Interviewer: The target is an Apple domain-containing protein from Dreissena polymorpha: MVSMFIRSGVLALLCMAHAATQEQFVFKHVIALSGFRCDASAKSVGVVRSKLMCAGACKRDVGCKAFFHDVTSGECFTYGTVPTSIAGCSVRHGAFFKKPG

The starting nanobody is: QVQLQESGGGLVQPGGSLRLSCAASGRTSNLLFIGWFRQAPGKGREFVASIKRSDGSPDYTDSVKGRFTISRDNAKNTMYLQMNNLKPEDTATYYCARHSYVYTGGGPTPVFHWGQGTQVTVSS

Computed backbone of the complex, before any changes:
């Protein structure tokens, strides 16, 4: 009797779909620009503790479209325009992110 | 494992020309571009020229536009940098590079593969 209550599949699956809805990362990783600190249009915000703090600086700057966080120096750079090439960029250890859209 | 081997560096007078070659071997997944970087004494490694994998378009740093030409021979898996009208400011170690990415648990991560470098010296 009890055993027939277990419908395989139905139970296990559900829980997973639920987790996908919230708390997504607001900025999009720009892989082609990652590893580069681009000098044109760069605005130094100073040293911050994490890429999340650098993202916050970009959010607070009305004109900001993108940011780069240098993981070696901790320096945060924000951009009013997203670079379209790596010309004029320096090789740095860090990742480049942009606002969606 | 990707291996990159540069050749063609040397000593030239201002106004002279050199052609650098970069032969690549090994497999590269998720390639973004191939290119040339240079490093002068006491300075960081700087972008010179690249070819995007996606559409084959070239790109150059401003100081070399009109003087340098990047090209590739896909059959030989070789990239070239033709350097004309060389100036003392072009003196540096030139590195061939491949920019790609790999997936780690946290998403895509950039990866660079570098050659050992070839010296270009422009001196009167």
């Amino acid at each position: 009797m009890v055993s027939m209550f277990i419908r395989s599949g139905v139970l296990a699956l559900l829980c997973m779909a639920h987790a996908a809805t919230q708390e997504q990362f607001v900025f999009k990783h720009v892989i082609a620009l990652s590893g580069f600190r681009c000098d044109a249009s760069a605005k130094s915000v100073g040293v911050v503790r994490s890429k999340l703090m650098c993202a916050g600086a970009c959010k607070r700057d009305v004109g900001c479209k993108a940011f780069f966080h240098d993981v070696t120096s901790g320096e945060c750079f924000t951009y009013g325009t997203v670079p379209t090439s790596i010309a004029g960029c320096s090789v740095r250890h860090g990742a480049f992110f942009k606002k969606p859209g | 494992q990707v291996q990159l081997q540069e050749s063609g560096g040397g000593l030239v007078q201002p106004g002279g020309s050199l052609r650098l070659s970069c032969a690549a071997s090994g497999r590269t997944s998720n390639l973004l571009f191939i290119g040339w970087f240079r490093q002068a004494p006491g300075k960081g490694r700087e972008f010179v020229a690249s070819i995007k994998r996606s559409d084959g378009s070239p790109d150059y740093t401003d100081s070399v536009k009109g003087r340098f030409t990047i090209s590739r021979d896909n059959a030989k898996n070789t990239m070239y940098l033709q350097m004309n009208n060389l100036k003392p400011e072009d003196t540096a170690t030139y590195y061939c590079a491949r920019h790609s990415y790999v997936y780690t648990g946290g998403g895509p991560t950039p990866v660079f593969h570098w050659g050992q470098g070839t010296q270009v010296t422009v001196s009167s």

Where do they meet?

Designer: Numbering each chain sequentially, the nanobody's CDR3 lies against target I31, A32 and S34 through F36. Its framework covers target F36, I86, A87 and V91, and its CDR2 residue D59 hydrogen-bonds to target S85. All structures and binding effects here are computed, not measured.

Interviewer: Is the nanobody's CDR3 change H99W/Y101W/G107E expected to enhance or reduce affinity?

Designer: Expected to enhance it, making this the current lead. W99 loses histidine's hydrogen bond to target S34, but W101 bonds to the backbone of target I31 and S34. E107 adds a salt bridge to target K51. The pose shifts, trading CDR1 contacts for backbone bonds from framework R45 and F47 to target V91 and C89. No single mutation can take the credit.

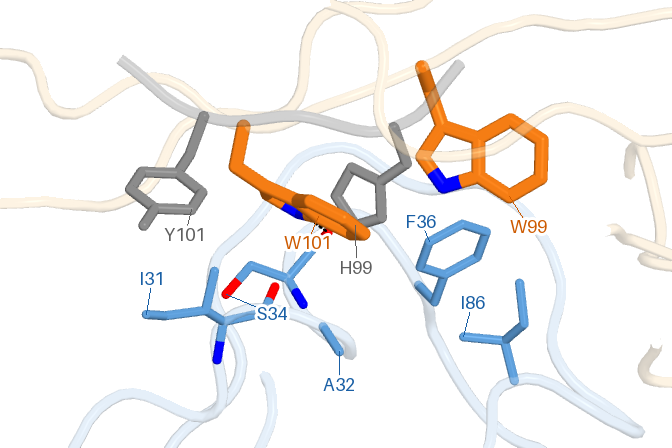
Y101W and H99W near target I31, A32 and S34, with old side chains gray, new ones orange and target residues blue. Throughout, dashed lines are the polar contacts of just the one model drawn; a bond that most other predictions lack is treated as absent in the text.

Interviewer: Will the target be bound less tightly after P110S in CDR3?

Designer: Yes, much less tightly, by prediction. Proline rests against target S34 and G35, whereas serine yields no reliable complex. A polar hydroxyl may suit this spot poorly.

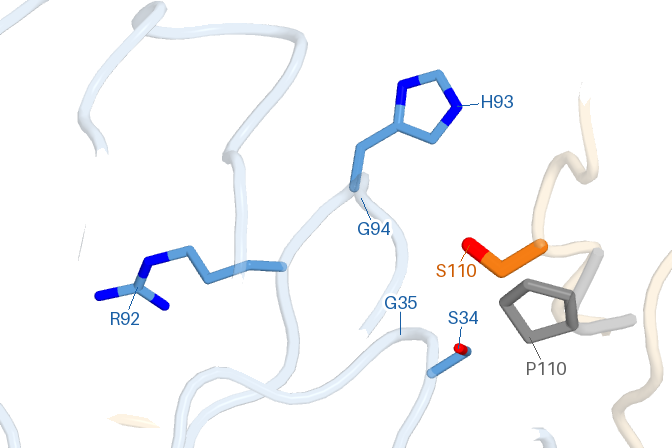
P110S beside target S34 and G35.

Interviewer: What would you expect Y103F, also in CDR3, to do to binding?

Designer: Probably strengthen it, so it joins the lead. Both rings touch target I31, and that greasy neighbor may favor losing the hydroxyl.

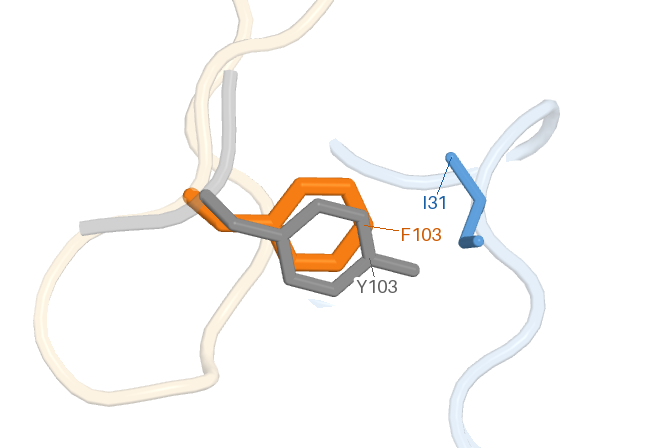
Y103F beside target I31.

Interviewer: Should P110F raise or lower affinity?

Designer: It is expected to lower it sharply, with no dependable pose. The ring is probably too bulky for proline's place against target S34 and G35.

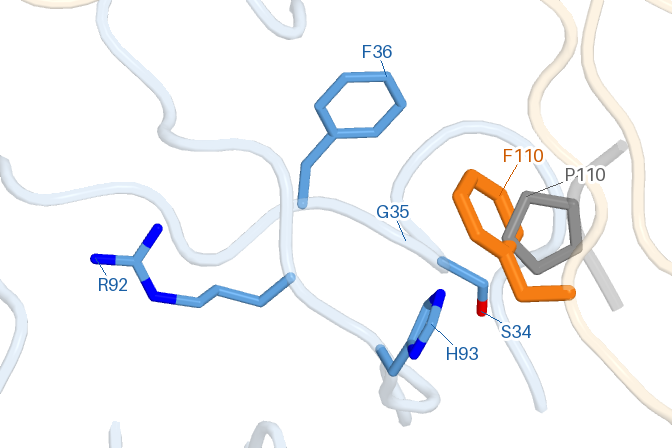
P110F near target S34, G35 and F36.

Interviewer: Will binding be looser after W99F/G106A/F112Y?

Designer: Yes, far looser in the prediction, which settles on no pose. The lead's W99 and G106 only graze the target, while F112 lies on target F36 and V91. A hydroxyl could be unwelcome there, but the three mutations are not separated.

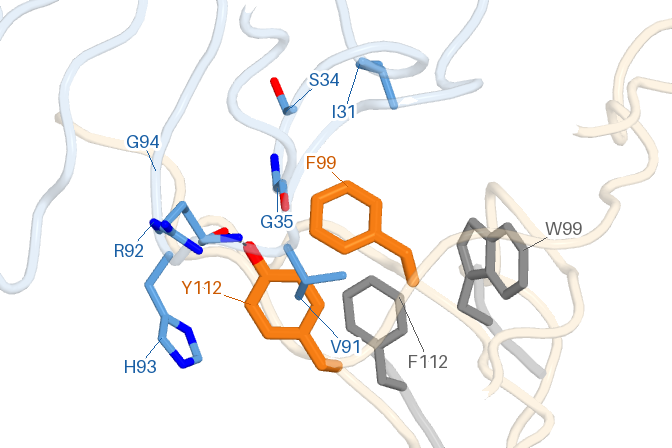
F112Y and W99F near target S34, G35 and V91.

Interviewer: What might F103Q/G106P/E107G do?

Designer: Probably weaken binding. Q103 leaves target I31, G107 gives up the salt bridge, and P106 merely brushes target K51. The pose shifts and three framework hydrogen bonds to the target backbone disappear, which new contacts from nanobody F33 and W99 apparently cannot offset.

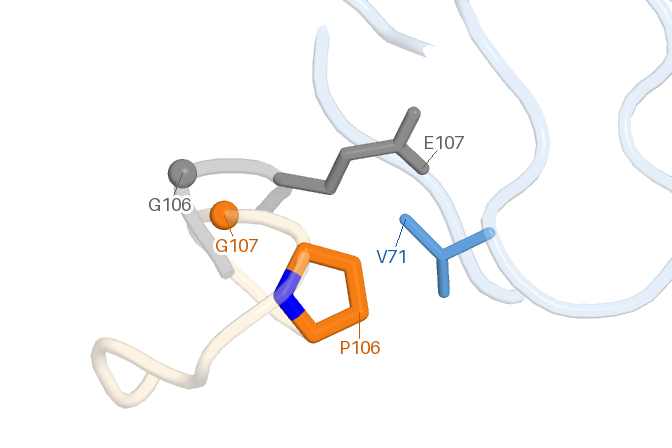
E107G and G106P with target V71, the old binder laid onto the new pose.

Interviewer: Is D59E/G106D/F112W expected to help or hurt affinity?

Designer: Expected to hurt it badly, leaving no credible pose. The longer E59 might miss target S85, or W112 might crowd target F36 and V91. D106 could also be responsible.

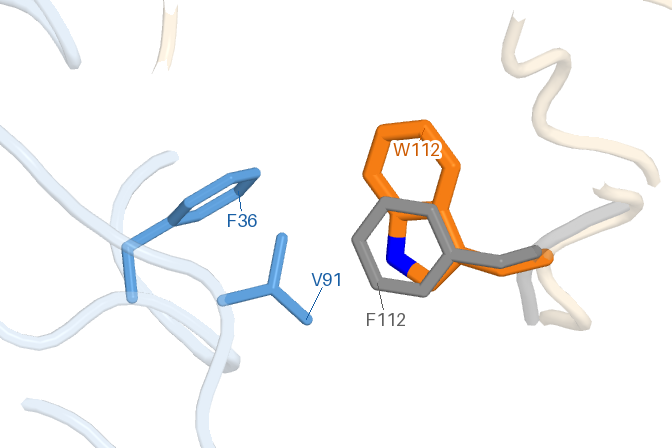
F112W near target F36 and V91, the variant laid onto the earlier design's pose.

Interviewer: Will the target be held less tightly after D59G?

Designer: Yes, far less tightly, the model suggests, and no placement is reliable. Glycine removes the side chain that bonds to target S85 and may also loosen CDR2.

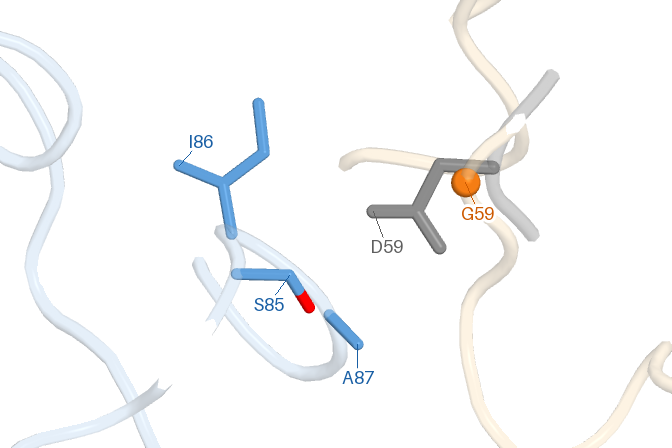
D59G near target S85, I86 and A87.

Interviewer: What would you expect from F103W/P108F/F112T?

Designer: Probably much weaker binding, with no trustworthy complex. The lead's P108 nestles against target H29, I31 and S34. This variant adds bulk there and at 103 while removing the ring that covers target F36 and V91. Any of these could matter.

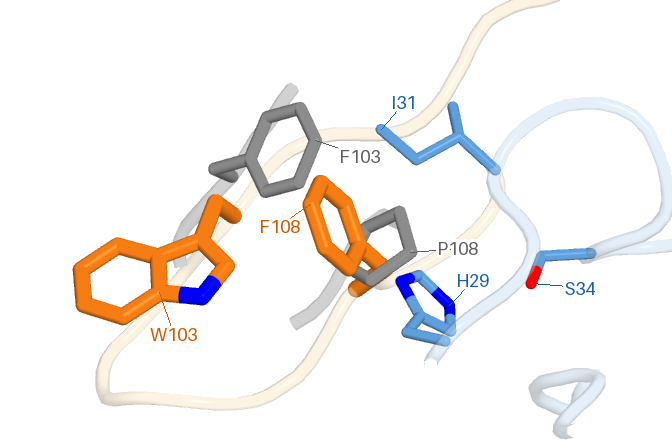
P108F and F103W near target H29, I31 and S34.

Interviewer: Is P110A likely to enhance or reduce affinity?

Designer: Expected to enhance it, so we carry it forward. Alanine touches target S34 and G35 more lightly than proline does. Given the serine and phenylalanine results, I infer that this position prefers something small and nonpolar.

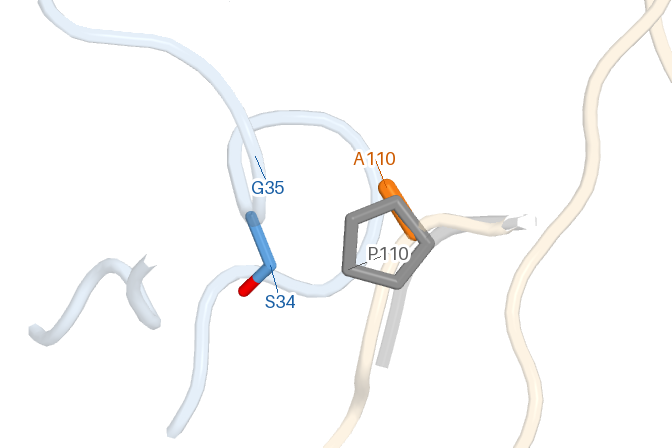
P110A beside target S34 and G35.

Interviewer: Will binding be less tight after L31I/W101Y/F103Y?

Designer: Yes, much less, as predicted. Nanobody position 31, in CDR1, makes no lasting contact either way. Y101 keeps tryptophan's contacts and adds a backbone bond to target A32, while Y103 still touches target I31. The contacts don't explain the drop, though F103Y does undo an earlier gain.

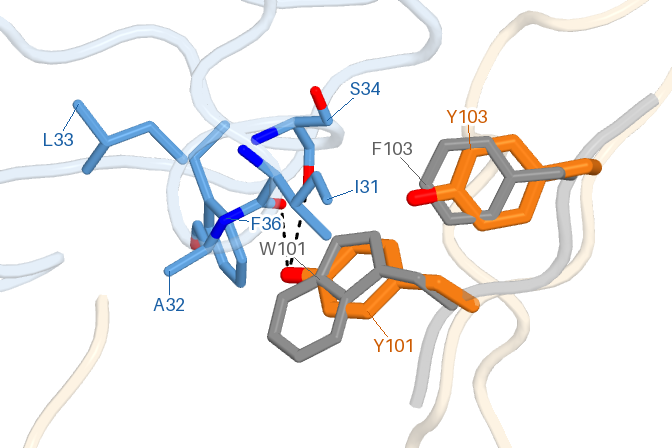
W101Y and F103Y near target I31, A32 and S34.

Interviewer: What would D59G do now that the lead has A110?

Designer: Probably weaken binding greatly again. The hydrogen bond to target S85 goes, and glycine supplies no steady contact in its place.

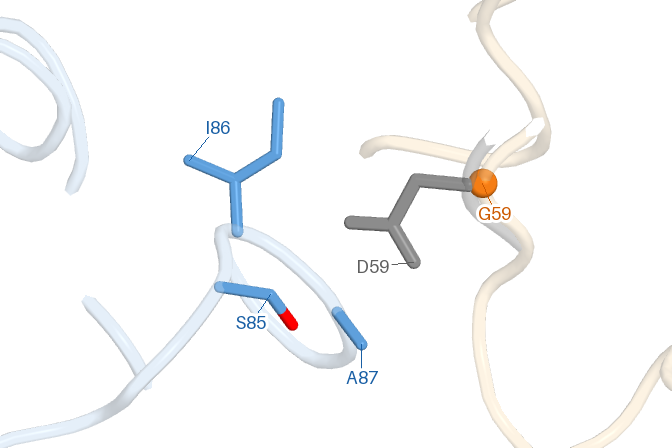
D59G with target S85, I86 and A87.

Interviewer: Is D59L expected to raise or lower affinity?

Designer: Expected to do neither, so D59 stays. Leucine leans on target S85 instead of hydrogen-bonding, and nanobody E107 loses touch with target H29. Having a side chain that meets S85 seems to matter more than its charge.

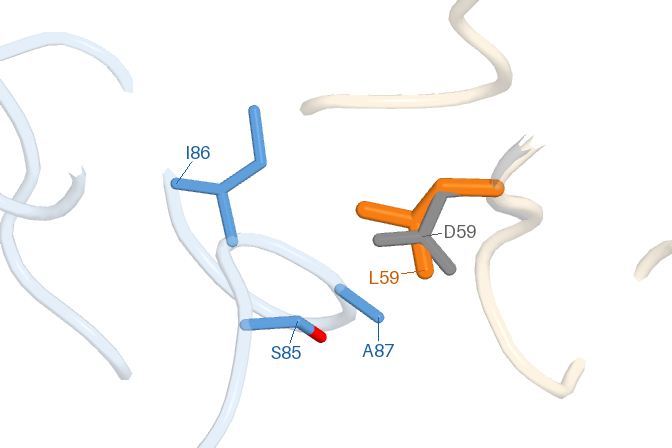
D59L near target S85, I86 and A87.

Interviewer: Will the target be bound less tightly after F103M?

Designer: No, about equally tightly in the prediction, and the lead keeps F103. Methionine has no persistent contact with target I31, so that contact looks dispensable. Like phenylalanine, it lacks a hydroxyl.

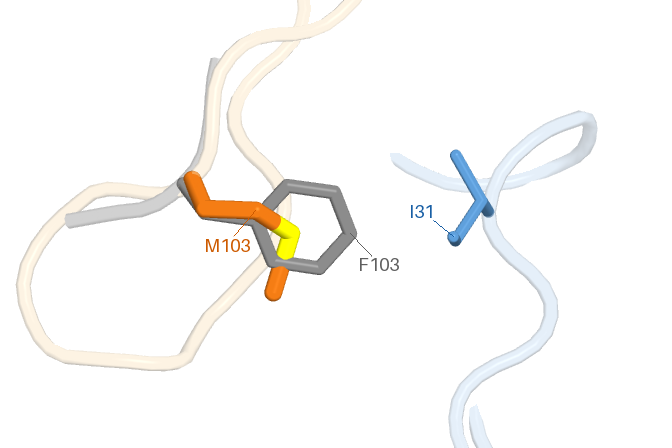
F103M beside target I31.

Interviewer: What would you expect L31I/T104R/E107D to do?

Designer: Probably strengthen binding, and it becomes the lead. Nanobody positions 31 and 104 have no steady target contact before or after. The shorter D107 keeps the salt bridge to target K51 and now hydrogen-bonds to target H29. That plausibly explains the gain, though no variant isolates it.

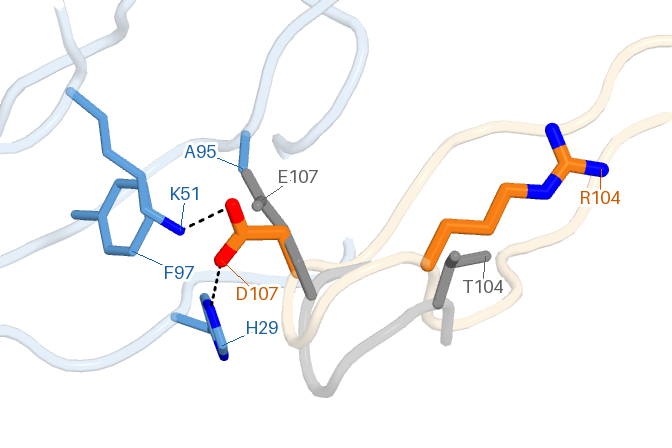
E107D and T104R with target H29, K51 and A95.

Interviewer: Should A110V enhance or reduce affinity?

Designer: Expected to reduce it. Valine presses on target G35, while nanobody R45, F47 and T61 lose their bonds to the backbone of target V91, C89 and G88. Its branched side chain may wedge the partners apart.

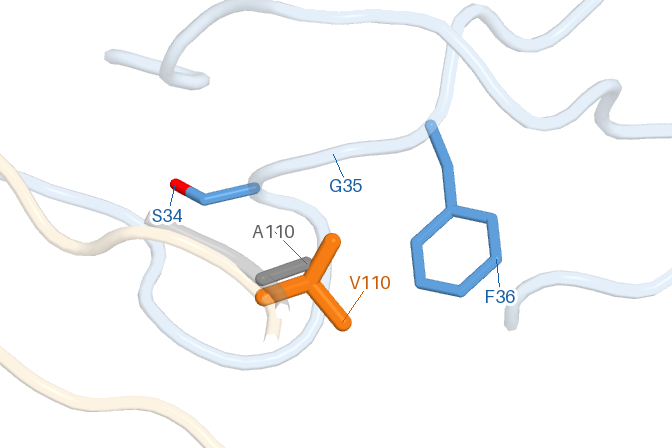
A110V near target S34, G35 and F36.

Interviewer: Will binding be looser after W101K?

Designer: Yes, far looser by prediction, with no convincing pose. Tryptophan covers target I31, A32 and S34 while bonding to their stretch of backbone. A flexible, charged lysine probably cannot do both jobs.

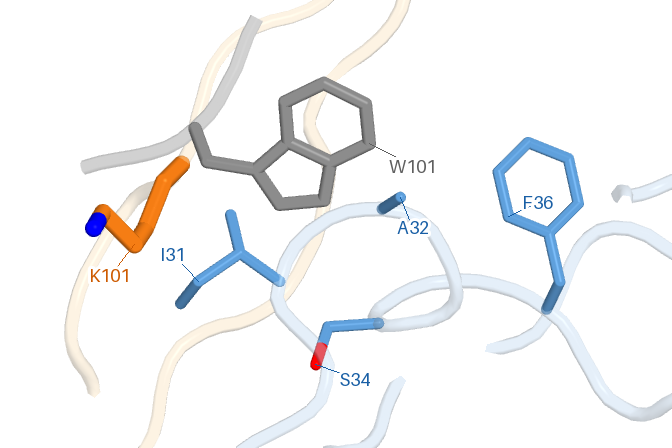
W101K near target I31, A32 and S34.

Interviewer: Which design comes out best overall?

Designer: The one carrying L31I/H99W/Y101W/Y103F/T104R/G107D/P110A, predicted to bind far better than the start, with a confidently modelled interface: QVQLQESGGGLVQPGGSLRLSCAASGRTSNILFIGWFRQAPGKGREFVASIKRSDGSPDYTDSVKGRFTISRDNAKNTMYLQMNNLKPEDTATYYCARWSWVFRGGDPTAVFHWGQGTQVTVSS

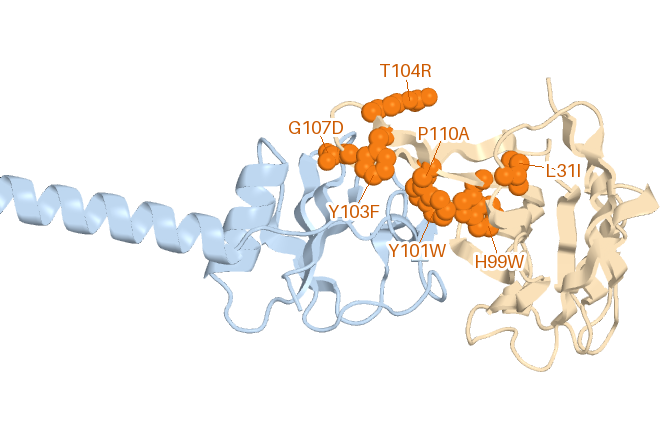
The final complex, target pale blue and binder pale orange, with side chains that differ from the start as orange spheres.

Interviewer: What does this target want from a binder?

Designer: The predictions favor tryptophan at nanobody 101, against target I31 through S34, and an acid at 107, facing target K51 and H29. They favor phenylalanine or methionine at 103, alanine at 110, and aspartate or leucine at 59 to meet target S85.

The best model also keeps nanobody P108 against target H29, I31 and S34, and the aromatics F37, F112 and W114 over the hydrophobic patch of target F36 and V91, though none is tested alone. Framework R45, F47 and T61 hold the target backbone at V91, C89 and G88.

The predictions argue against glycine at 59, lysine at 101, polar or bulky side chains at 110, and changes that cost those framework hydrogen bonds.